Designing a nanobody against a YbaB/EbfC family protein

The target is a bacterial DNA-binding protein of the YbaB/EbfC family, or possibly one domain of it. The site spans two helical stretches, a short loop and the C-terminal tail.

Target sequence: MFDKLKKLKQLKQIRDSVGGEKVEVLDQGVKVIINGQMQIQEIKLNSELSTEDQERILKDLINRAMSQIQMKIASKVSGMTGFGM

Starting nanobody: QVQLQQSGGGLVQAGGSLRLSCAASGRTFITILTGWFRQAPGKEREFVGGIVSVDGRTTYADSVRGRFTISRDDAKATVYLQMNSLKPEDTAVYYCATVVFSSSRGQNVPGLIWGQGTQVTVSS

This is the structural model for those sequences.
Amino acid sequence: MFDKLKKLKQLKQIRDSVGGEKVEVLDQGVKVIINGQMQIQEIKLNSELSTEDQERILKDLINRAMSQIQMKIASKVSGMTGFGM
Amino acid sequence: QVQLQQSGGGLVQAGGSLRLSCAASGRTFITILTGWFRQAPGKEREFVGGIVSVDGRTTYADSVRGRFTISRDDAKATVYLQMNSLKPEDTAVYYCATVVFSSSRGQNVPGLIWGQGTQVTVSS
Repeated sequence: MFDKLKKLKQLKQIRDSVGGEKVEVLDQGVKVIINGQMQIQEIKLNSELSTEDQERILKDLINRAMSQIQMKIASKVSGMTGFGM
Repeated sequence: QVQLQQSGGGLVQAGGSLRLSCAASGRTFITILTGWFRQAPGKEREFVGGIVSVDGRTTYADSVRGRFTISRDDAKATVYLQMNSLKPEDTAVYYCATVVFSSSRGQNVPGLIWGQGTQVTVSS
């Protein structure tokens, strides 16, 4: 059954298409970078902010980075997998 | 491991309606895209419609636009295909497919998972 070979080929295409993707988000000297495997690669804090402000900003940046990387992945993958997007 | 369980389907008269379900289960995962495809006897599998998980944006093949609607219930990790104004030409095996990332040993692994298929038969 060649369905197994199609699945393996599609998995490779997905992995390759997302492998180089990154998103960087920054606010008030706080930075988050997330990659195409949706792993956080970098967090930079700003020690001049209060702990409460750093926590609030970091939470917002992580959520924003997660949304942006997912949109990038969806765009790339839908074009190559026949999802018609 | 992530699995897709399809439900719904069956026999319906032309002009009728059916709702298909595609429920994802398994280890911790994030869904990127879910799509519906169909394959009629003797024909190639064709795209029906899809939904982007992060923003809920949908798209549909021209042949079903205005009659089929994709929706979701995030709490149940389920995507639905509401099929209205069904025609005999809609008779096919319907498949859902989902692009996911699942956690494995601290890494997010991409995958493309297919449901088992469900028969939809529309009688004249």

Every structure and binding outcome here is a computed prediction, with no experimental measurement behind it. Numbering is sequential along each chain, with no antibody scheme applied. All swaps are in the nanobody, and each candidate is built on and compared with the template, the best design so far.

1. With aspartate in place of Phe101 and leucine in place of Gly106, both in CDR3, predicted affinity falls sharply. In the template, Phe101 rests against the target's Gln37, Met38 and Ile73, and the Gly106 backbone hydrogen-bonds to target Gln39. The candidate has no reliable bound model. Putting a charge on a greasy patch could be responsible, as could stiffening a flexible loop.

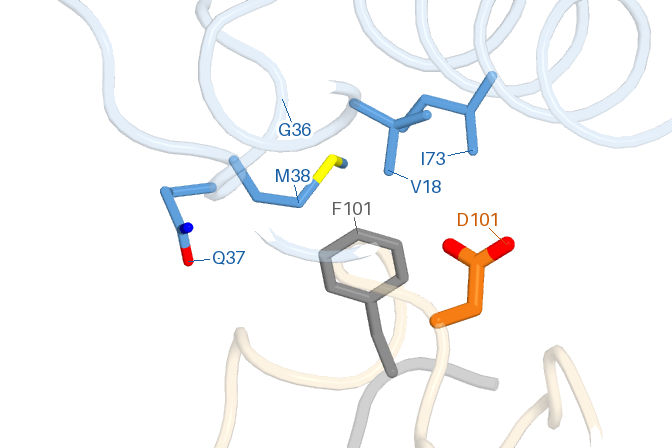
Aspartate in place of Phe101 near target Gln37, Met38 and Ile73, with the old side chain gray, the new one orange and target residues blue. Throughout, dashed lines are the polar contacts of just the one model drawn; the text goes by what most predictions agree on, which may be fewer bonds.

2. Serine in place of Thr34 in CDR1, with asparagine in place of Asp55 in CDR2, seems to help predicted binding. Position 34 only grazes target Phe83 before and after, while Asn55 brushes target Met71 where the aspartate had no steady partner. Elsewhere the binder gains a contact with Thr81 but loses one with Gln70 and a hydrogen bond to Met38. These shifts don't explain the gain. Both swaps enter the template.

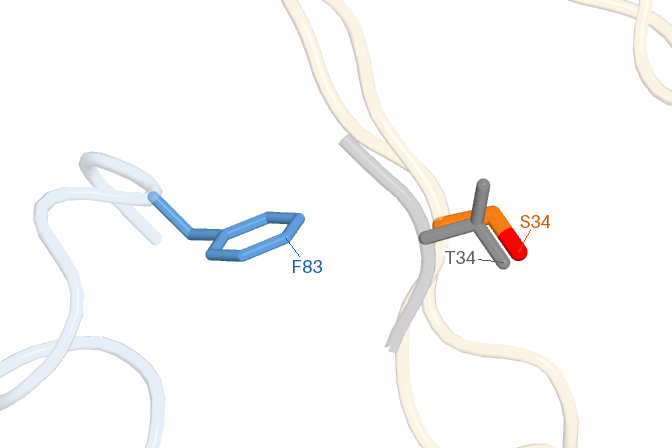
Serine in place of Thr34, beside target Phe83.

3. This candidate has valine in place of Leu33, phenylalanine in place of Val54, valine in place of Arg57 and tryptophan in place of Val99. Its predicted binding is judged far worse, and no dependable complex emerges. In the template, Leu33 and Val99 share the target's Val77 and Phe83, Val54 meets Ser67 and Gln70, and Arg57 skims Met85. Resizing three packing residues together may spoil the fit.

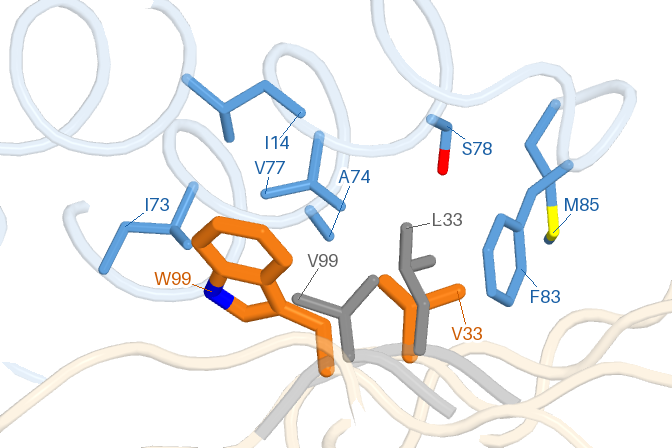
Valine in place of Leu33 and tryptophan in place of Val99, around target Ala74, Val77 and Phe83.

4. Modelled with leucine in place of Pro110 in CDR3, the nanobody appears to bind more strongly. Proline lay against the target's Ile14 and Arg15. Leucine packs against Val18 and makes a backbone hydrogen bond to Arg15. A longer hydrophobic side chain on a less constrained backbone plausibly suits this helix face. Leu110 is carried forward.

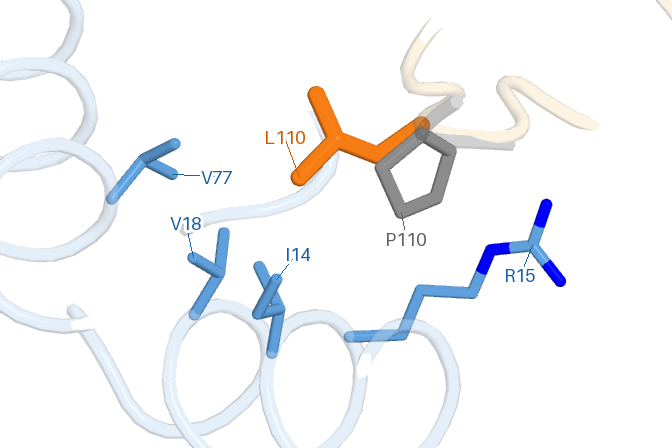
Leucine in place of Pro110, with target Ile14, Arg15 and Val18.

5. For this binder, isoleucine in place of Val52 plus alanine in place of Val99 is predicted to be about neutral. In CDR2, Ile52 keeps valine's contact with target Met85 and also reaches Met71 and Ala74. In CDR3, Ala99 loses target Phe83 and only just reaches Val77. The effects might cancel, or both might be small. The template stays.

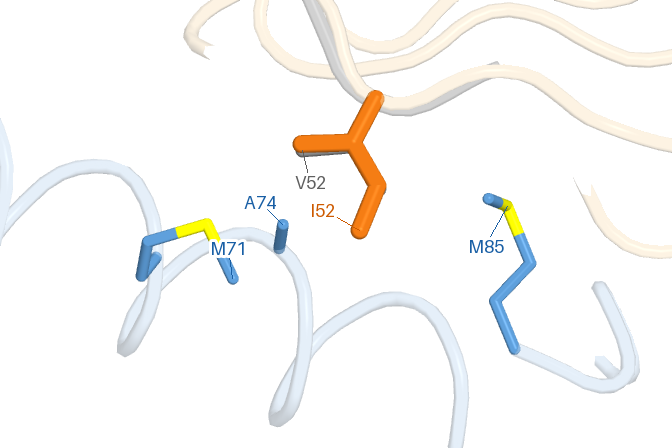
Isoleucine in place of Val52, among target Met71, Ala74 and Met85.

6. With lysine in place of Ser34 and phenylalanine in place of Val99, predicted affinity holds steady. Lys34, like serine, is at the fringe of target Phe83. Phe99 adds the target's Ile14 and Thr81 to valine's partners, Val77 and Phe83, while framework Phe37 loses target Gly82. There seems to be room for a ring, but the pair brings no net benefit and is not kept.

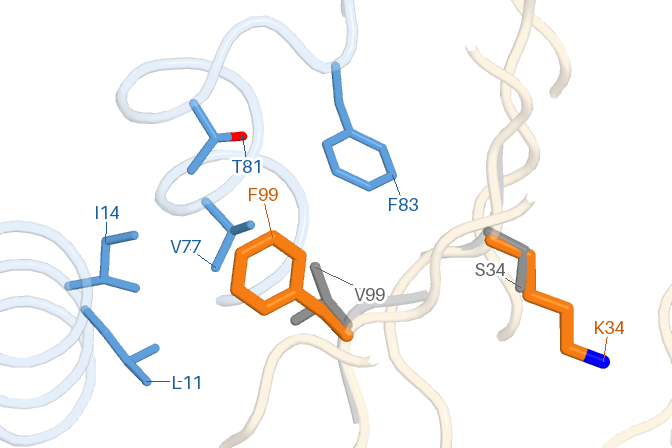
Phenylalanine in place of Val99 and lysine in place of Ser34, near target Ile14, Val77, Thr81 and Phe83.

7. Valine in place of Ile30, isoleucine in place of Val52, valine in place of Ser102 and glutamate in place of Gly111 together seem to help predicted binding. Glu111 forms a salt bridge with target Arg15, which glycine scarcely reached. Ile52 again adds the target's Met71 and Ala74, Val30 keeps Met38, and position 102 still has no steady partner. The charge pair and fuller packing are plausible causes, though neither is isolated. All four swaps join the template.

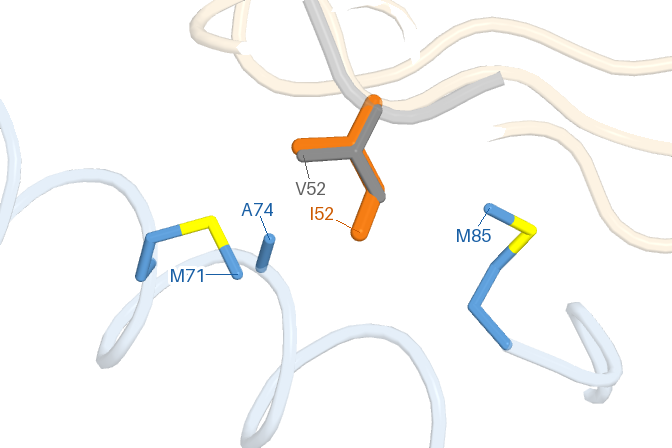
Isoleucine in place of Val52, with target Met71, Ala74 and Met85.

8. Next come tryptophan in place of Leu33 and asparagine in place of Ser34, and predicted binding is judged worse than the template's. Trp33 keeps target Val77 and hydrogen-bonds to Ser78, but gives up leucine's packing on Ala74 and Phe83. Asn34 loses serine's faint touch on Phe83. The binder's Phe37 and Phe47 also change partners along the target's tail, suggesting that the bulky ring may displace it.

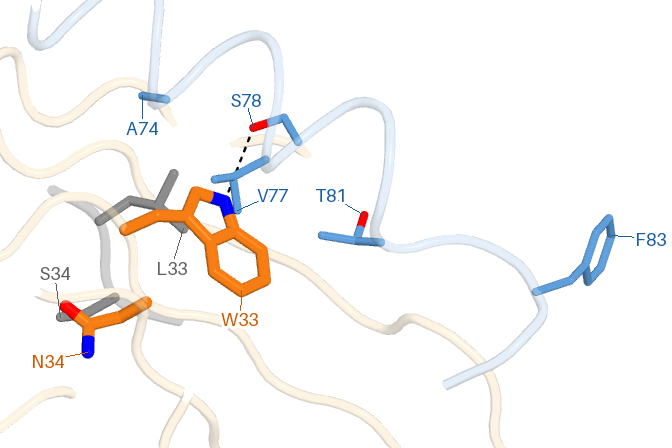
Tryptophan in place of Leu33 and asparagine in place of Ser34, near target Ala74, Val77, Ser78 and Phe83.

9. Modelled with isoleucine in place of Val30, glycine in place of Asn55, glycine in place of Arg105 and valine in place of Glu111, the nanobody looks like a weaker binder. Val111 cannot form the salt bridge to target Arg15, and Ile30 only skims Met38. Gly55 and Ile52 both lose target Met71, while position 105 has no steady contact either way. The missing charge pair is a reasonable suspect, but it is one change among several.

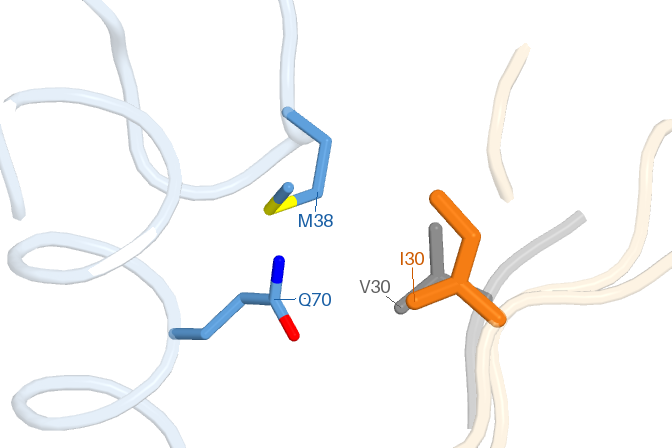
Isoleucine in place of Val30, near target Met38 and Gln70.

10. For this binder, alanine in place of Val100 is predicted to make little difference. Neither side chain at this CDR3 position has a steady target contact. The binder's Asn108 loses its hydrogen bond to the backbone of target Gln37, apparently at little cost. The template keeps valine.

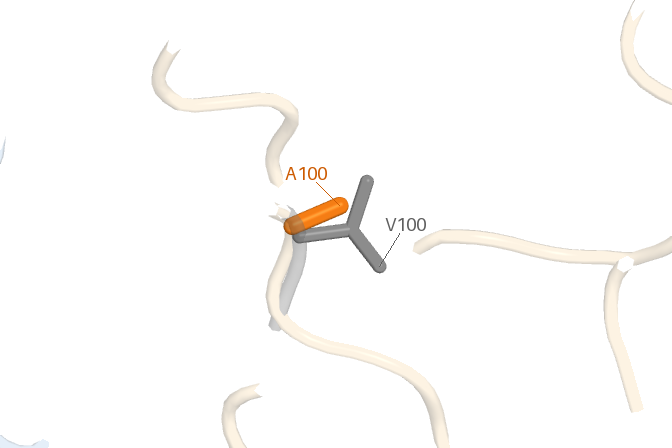
Alanine in place of Val100, with no target residue close enough to draw.

11. With glycine in place of Arg105 alone, predicted affinity holds steady. Neither residue engages the target consistently, so this CDR3 side chain looks dispensable, and the decline in candidate 9 probably comes from the other swaps. The template is unchanged.

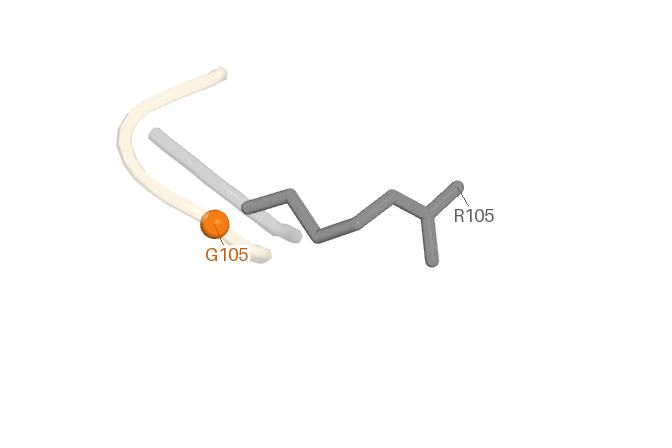
Glycine in place of Arg105, with no target residue within drawing range.

12. Leucine in place of Gly50, aspartate in place of Val54, aspartate in place of Thr58 and isoleucine in place of Leu110 seem to hurt predicted binding badly. Leu50 reaches target Ser78, and Asp54 hydrogen-bonds to Ser67 but loses Gln70. Asp58 drops a faint contact with Met85. Ile110 retains the backbone bond to Arg15 but leaves Val18. The binder's Val30 also loses Met38, and Phe47 loses Phe83 and Gly84. With packing disturbed so widely, no single swap can be blamed.

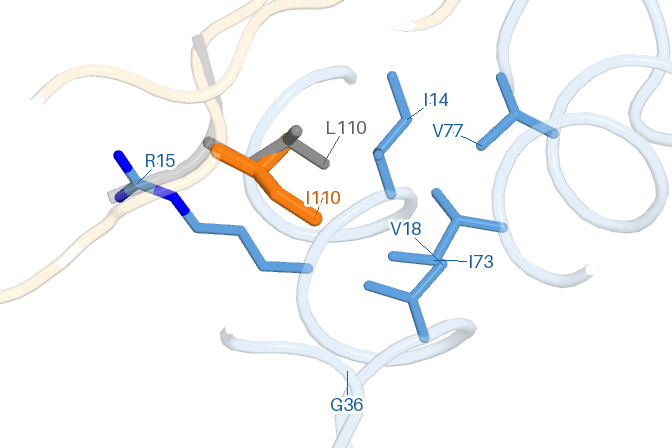
Isoleucine in place of Leu110, near target Ile14, Arg15 and Val18.

13. With methionine in place of Ile32 in CDR1, predicted binding is judged worse. Isoleucine sits against the target's Ile73 and Ala74, whereas methionine keeps Ile73 and trades Ala74 for Gln70. CDR2 loosens too, with Ile52 losing target Met71 and Ala74 and Val54 losing Ser67. The compact, branched side chain may seat both loops on the helix better than a long, flexible one.

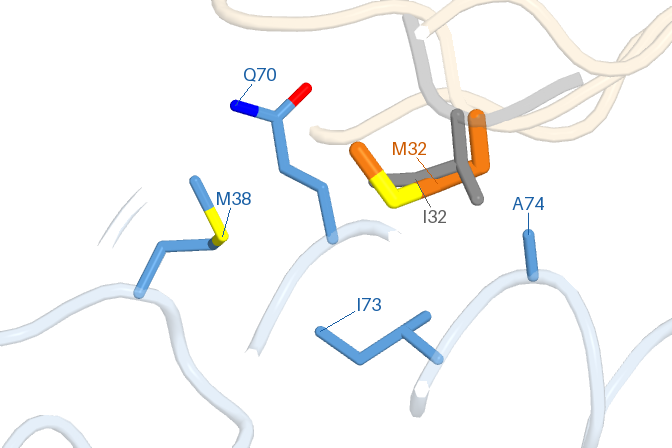
Methionine in place of Ile32, with target Gln70, Ile73 and Ala74.

14. Modelled with proline in place of Gly50, at the start of CDR2, the nanobody appears to bind more weakly. Glycine lightly touches target Met85, and proline has no steady partner. Despite some gains elsewhere, Ile52 loses the target's Met71 and Met85, and Phe47 loses Gly84. Perhaps a residue larger than glycine disturbs the surface that holds the tail.

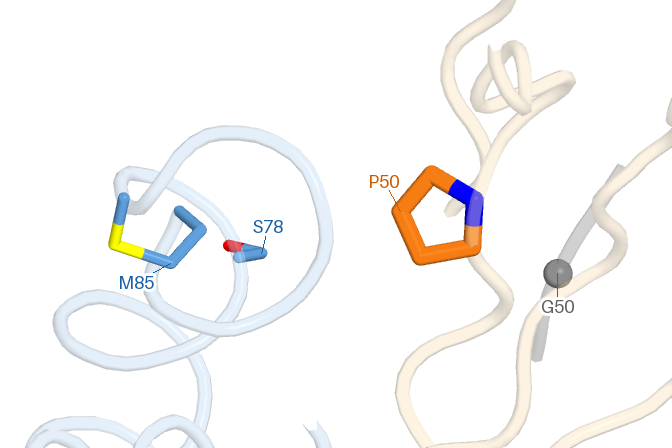
Proline in place of Gly50, near target Ser78 and Met85.

15. For this binder, tyrosine in place of Gly50, glutamine in place of Val54, tryptophan in place of Arg57 and tryptophan in place of Val109 are together predicted to hinder binding. Tyr50 packs against the target's Ser78 and Met85, and Gln54 hydrogen-bonds to Ser67 but drops Gln70. Neither tryptophan finds a firm contact. Ile52 again loses Met71 and Met85, and Phe47 loses Phe83, consistent with crowding at position 50 though not proof of it.

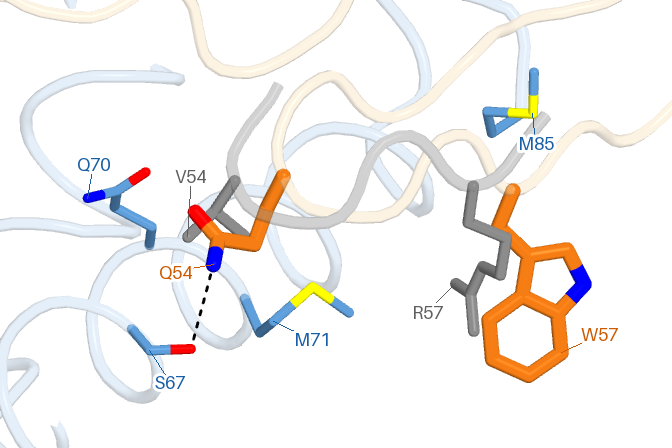
Glutamine in place of Val54 and tryptophan in place of Arg57, near target Ser67, Gln70, Met71 and Met85.

16. With glutamine in place of Leu110, predicted affinity drops steeply. Yet glutamine keeps both the packing on target Val18 and the backbone bond to Arg15, and it adds Ile14 and a hydrogen bond to the Gly36 backbone. The contacts alone don't explain the loss. One inference is that burying a polar amide among hydrophobic residues costs more than the new bond repays.

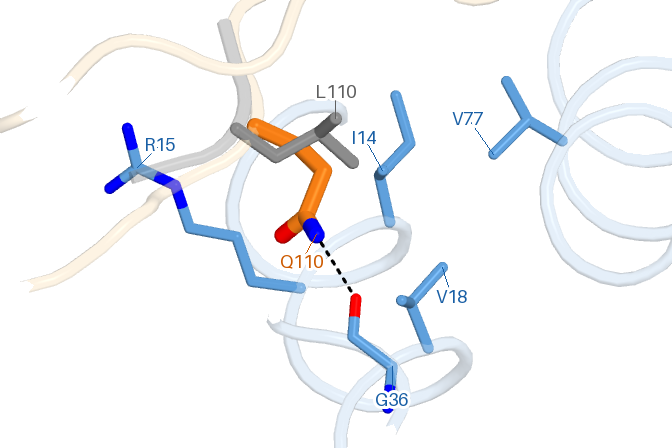
Glutamine in place of Leu110, among target Ile14, Arg15, Val18 and Gly36.

17. Alanine in place of Val99 seems to do little to predicted binding. As in candidate 5, it gives up target Phe83 and retains only a light touch on Val77. Valine's packing here apparently contributes little. The template stays.

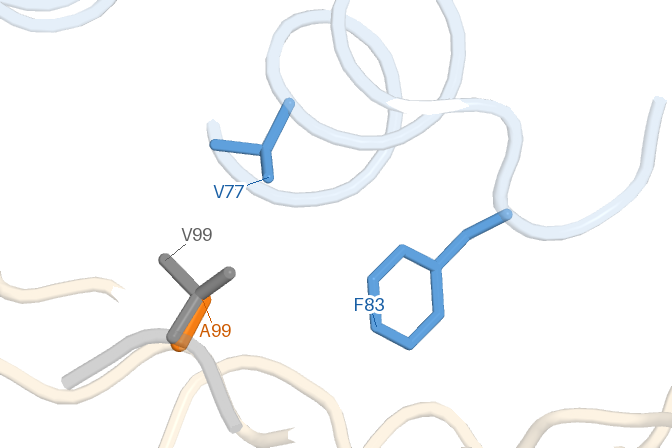
Alanine in place of Val99, beside target Val77 and Phe83.

The best design overall is candidate 7, with a confidently modelled interface and far better predicted binding than the start. Its new residues are Val30, Ser34, Ile52, Asn55, Val102, Leu110 and Glu111.

Final nanobody: QVQLQQSGGGLVQAGGSLRLSCAASGRTFVTILSGWFRQAPGKEREFVGGIISVNGRTTYADSVRGRFTISRDDAKATVYLQMNSLKPEDTAVYYCATVVFVSSRGQNVLELIWGQGTQVTVSS

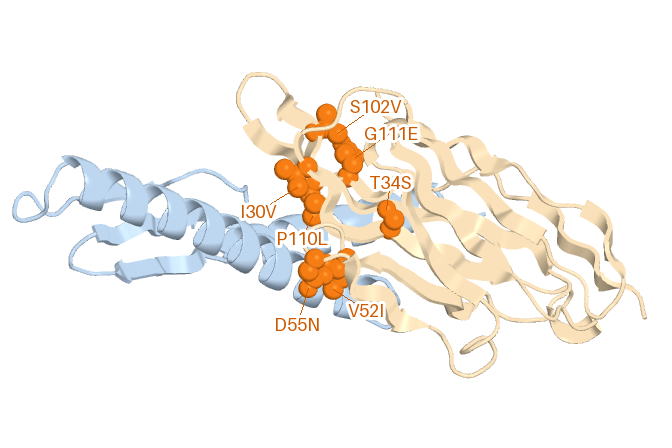
The final complex, with the target pale blue, the nanobody pale orange and side chains that differ from the start as orange spheres.

The predictions favor a mostly hydrophobic binding surface with well-fitted side chains. The clearest preferences are for leucine at binder position 110, against target Val18, and isoleucine at 32, against Ile73 and Ala74. With less certainty, because they come from combined swaps, they favor Glu111 opposite target Arg15, Leu33 on Val77 and Phe83, and Ile52 and Val54 around Met71. The favored model also keeps Val30 and Phe101 on target Met38, and framework Phe37 and Phe47 on the tail around Phe83.

Binder positions 99, 100 and 105 tolerate smaller side chains. The predictions argue against a polar residue at 110, methionine at 32 and proline at 50, and more tentatively against bulky side chains at 33 or 50 and polar ones at 54 or 101. An extra hydrogen bond is no reason in itself to give up a hydrophobic side chain that fits.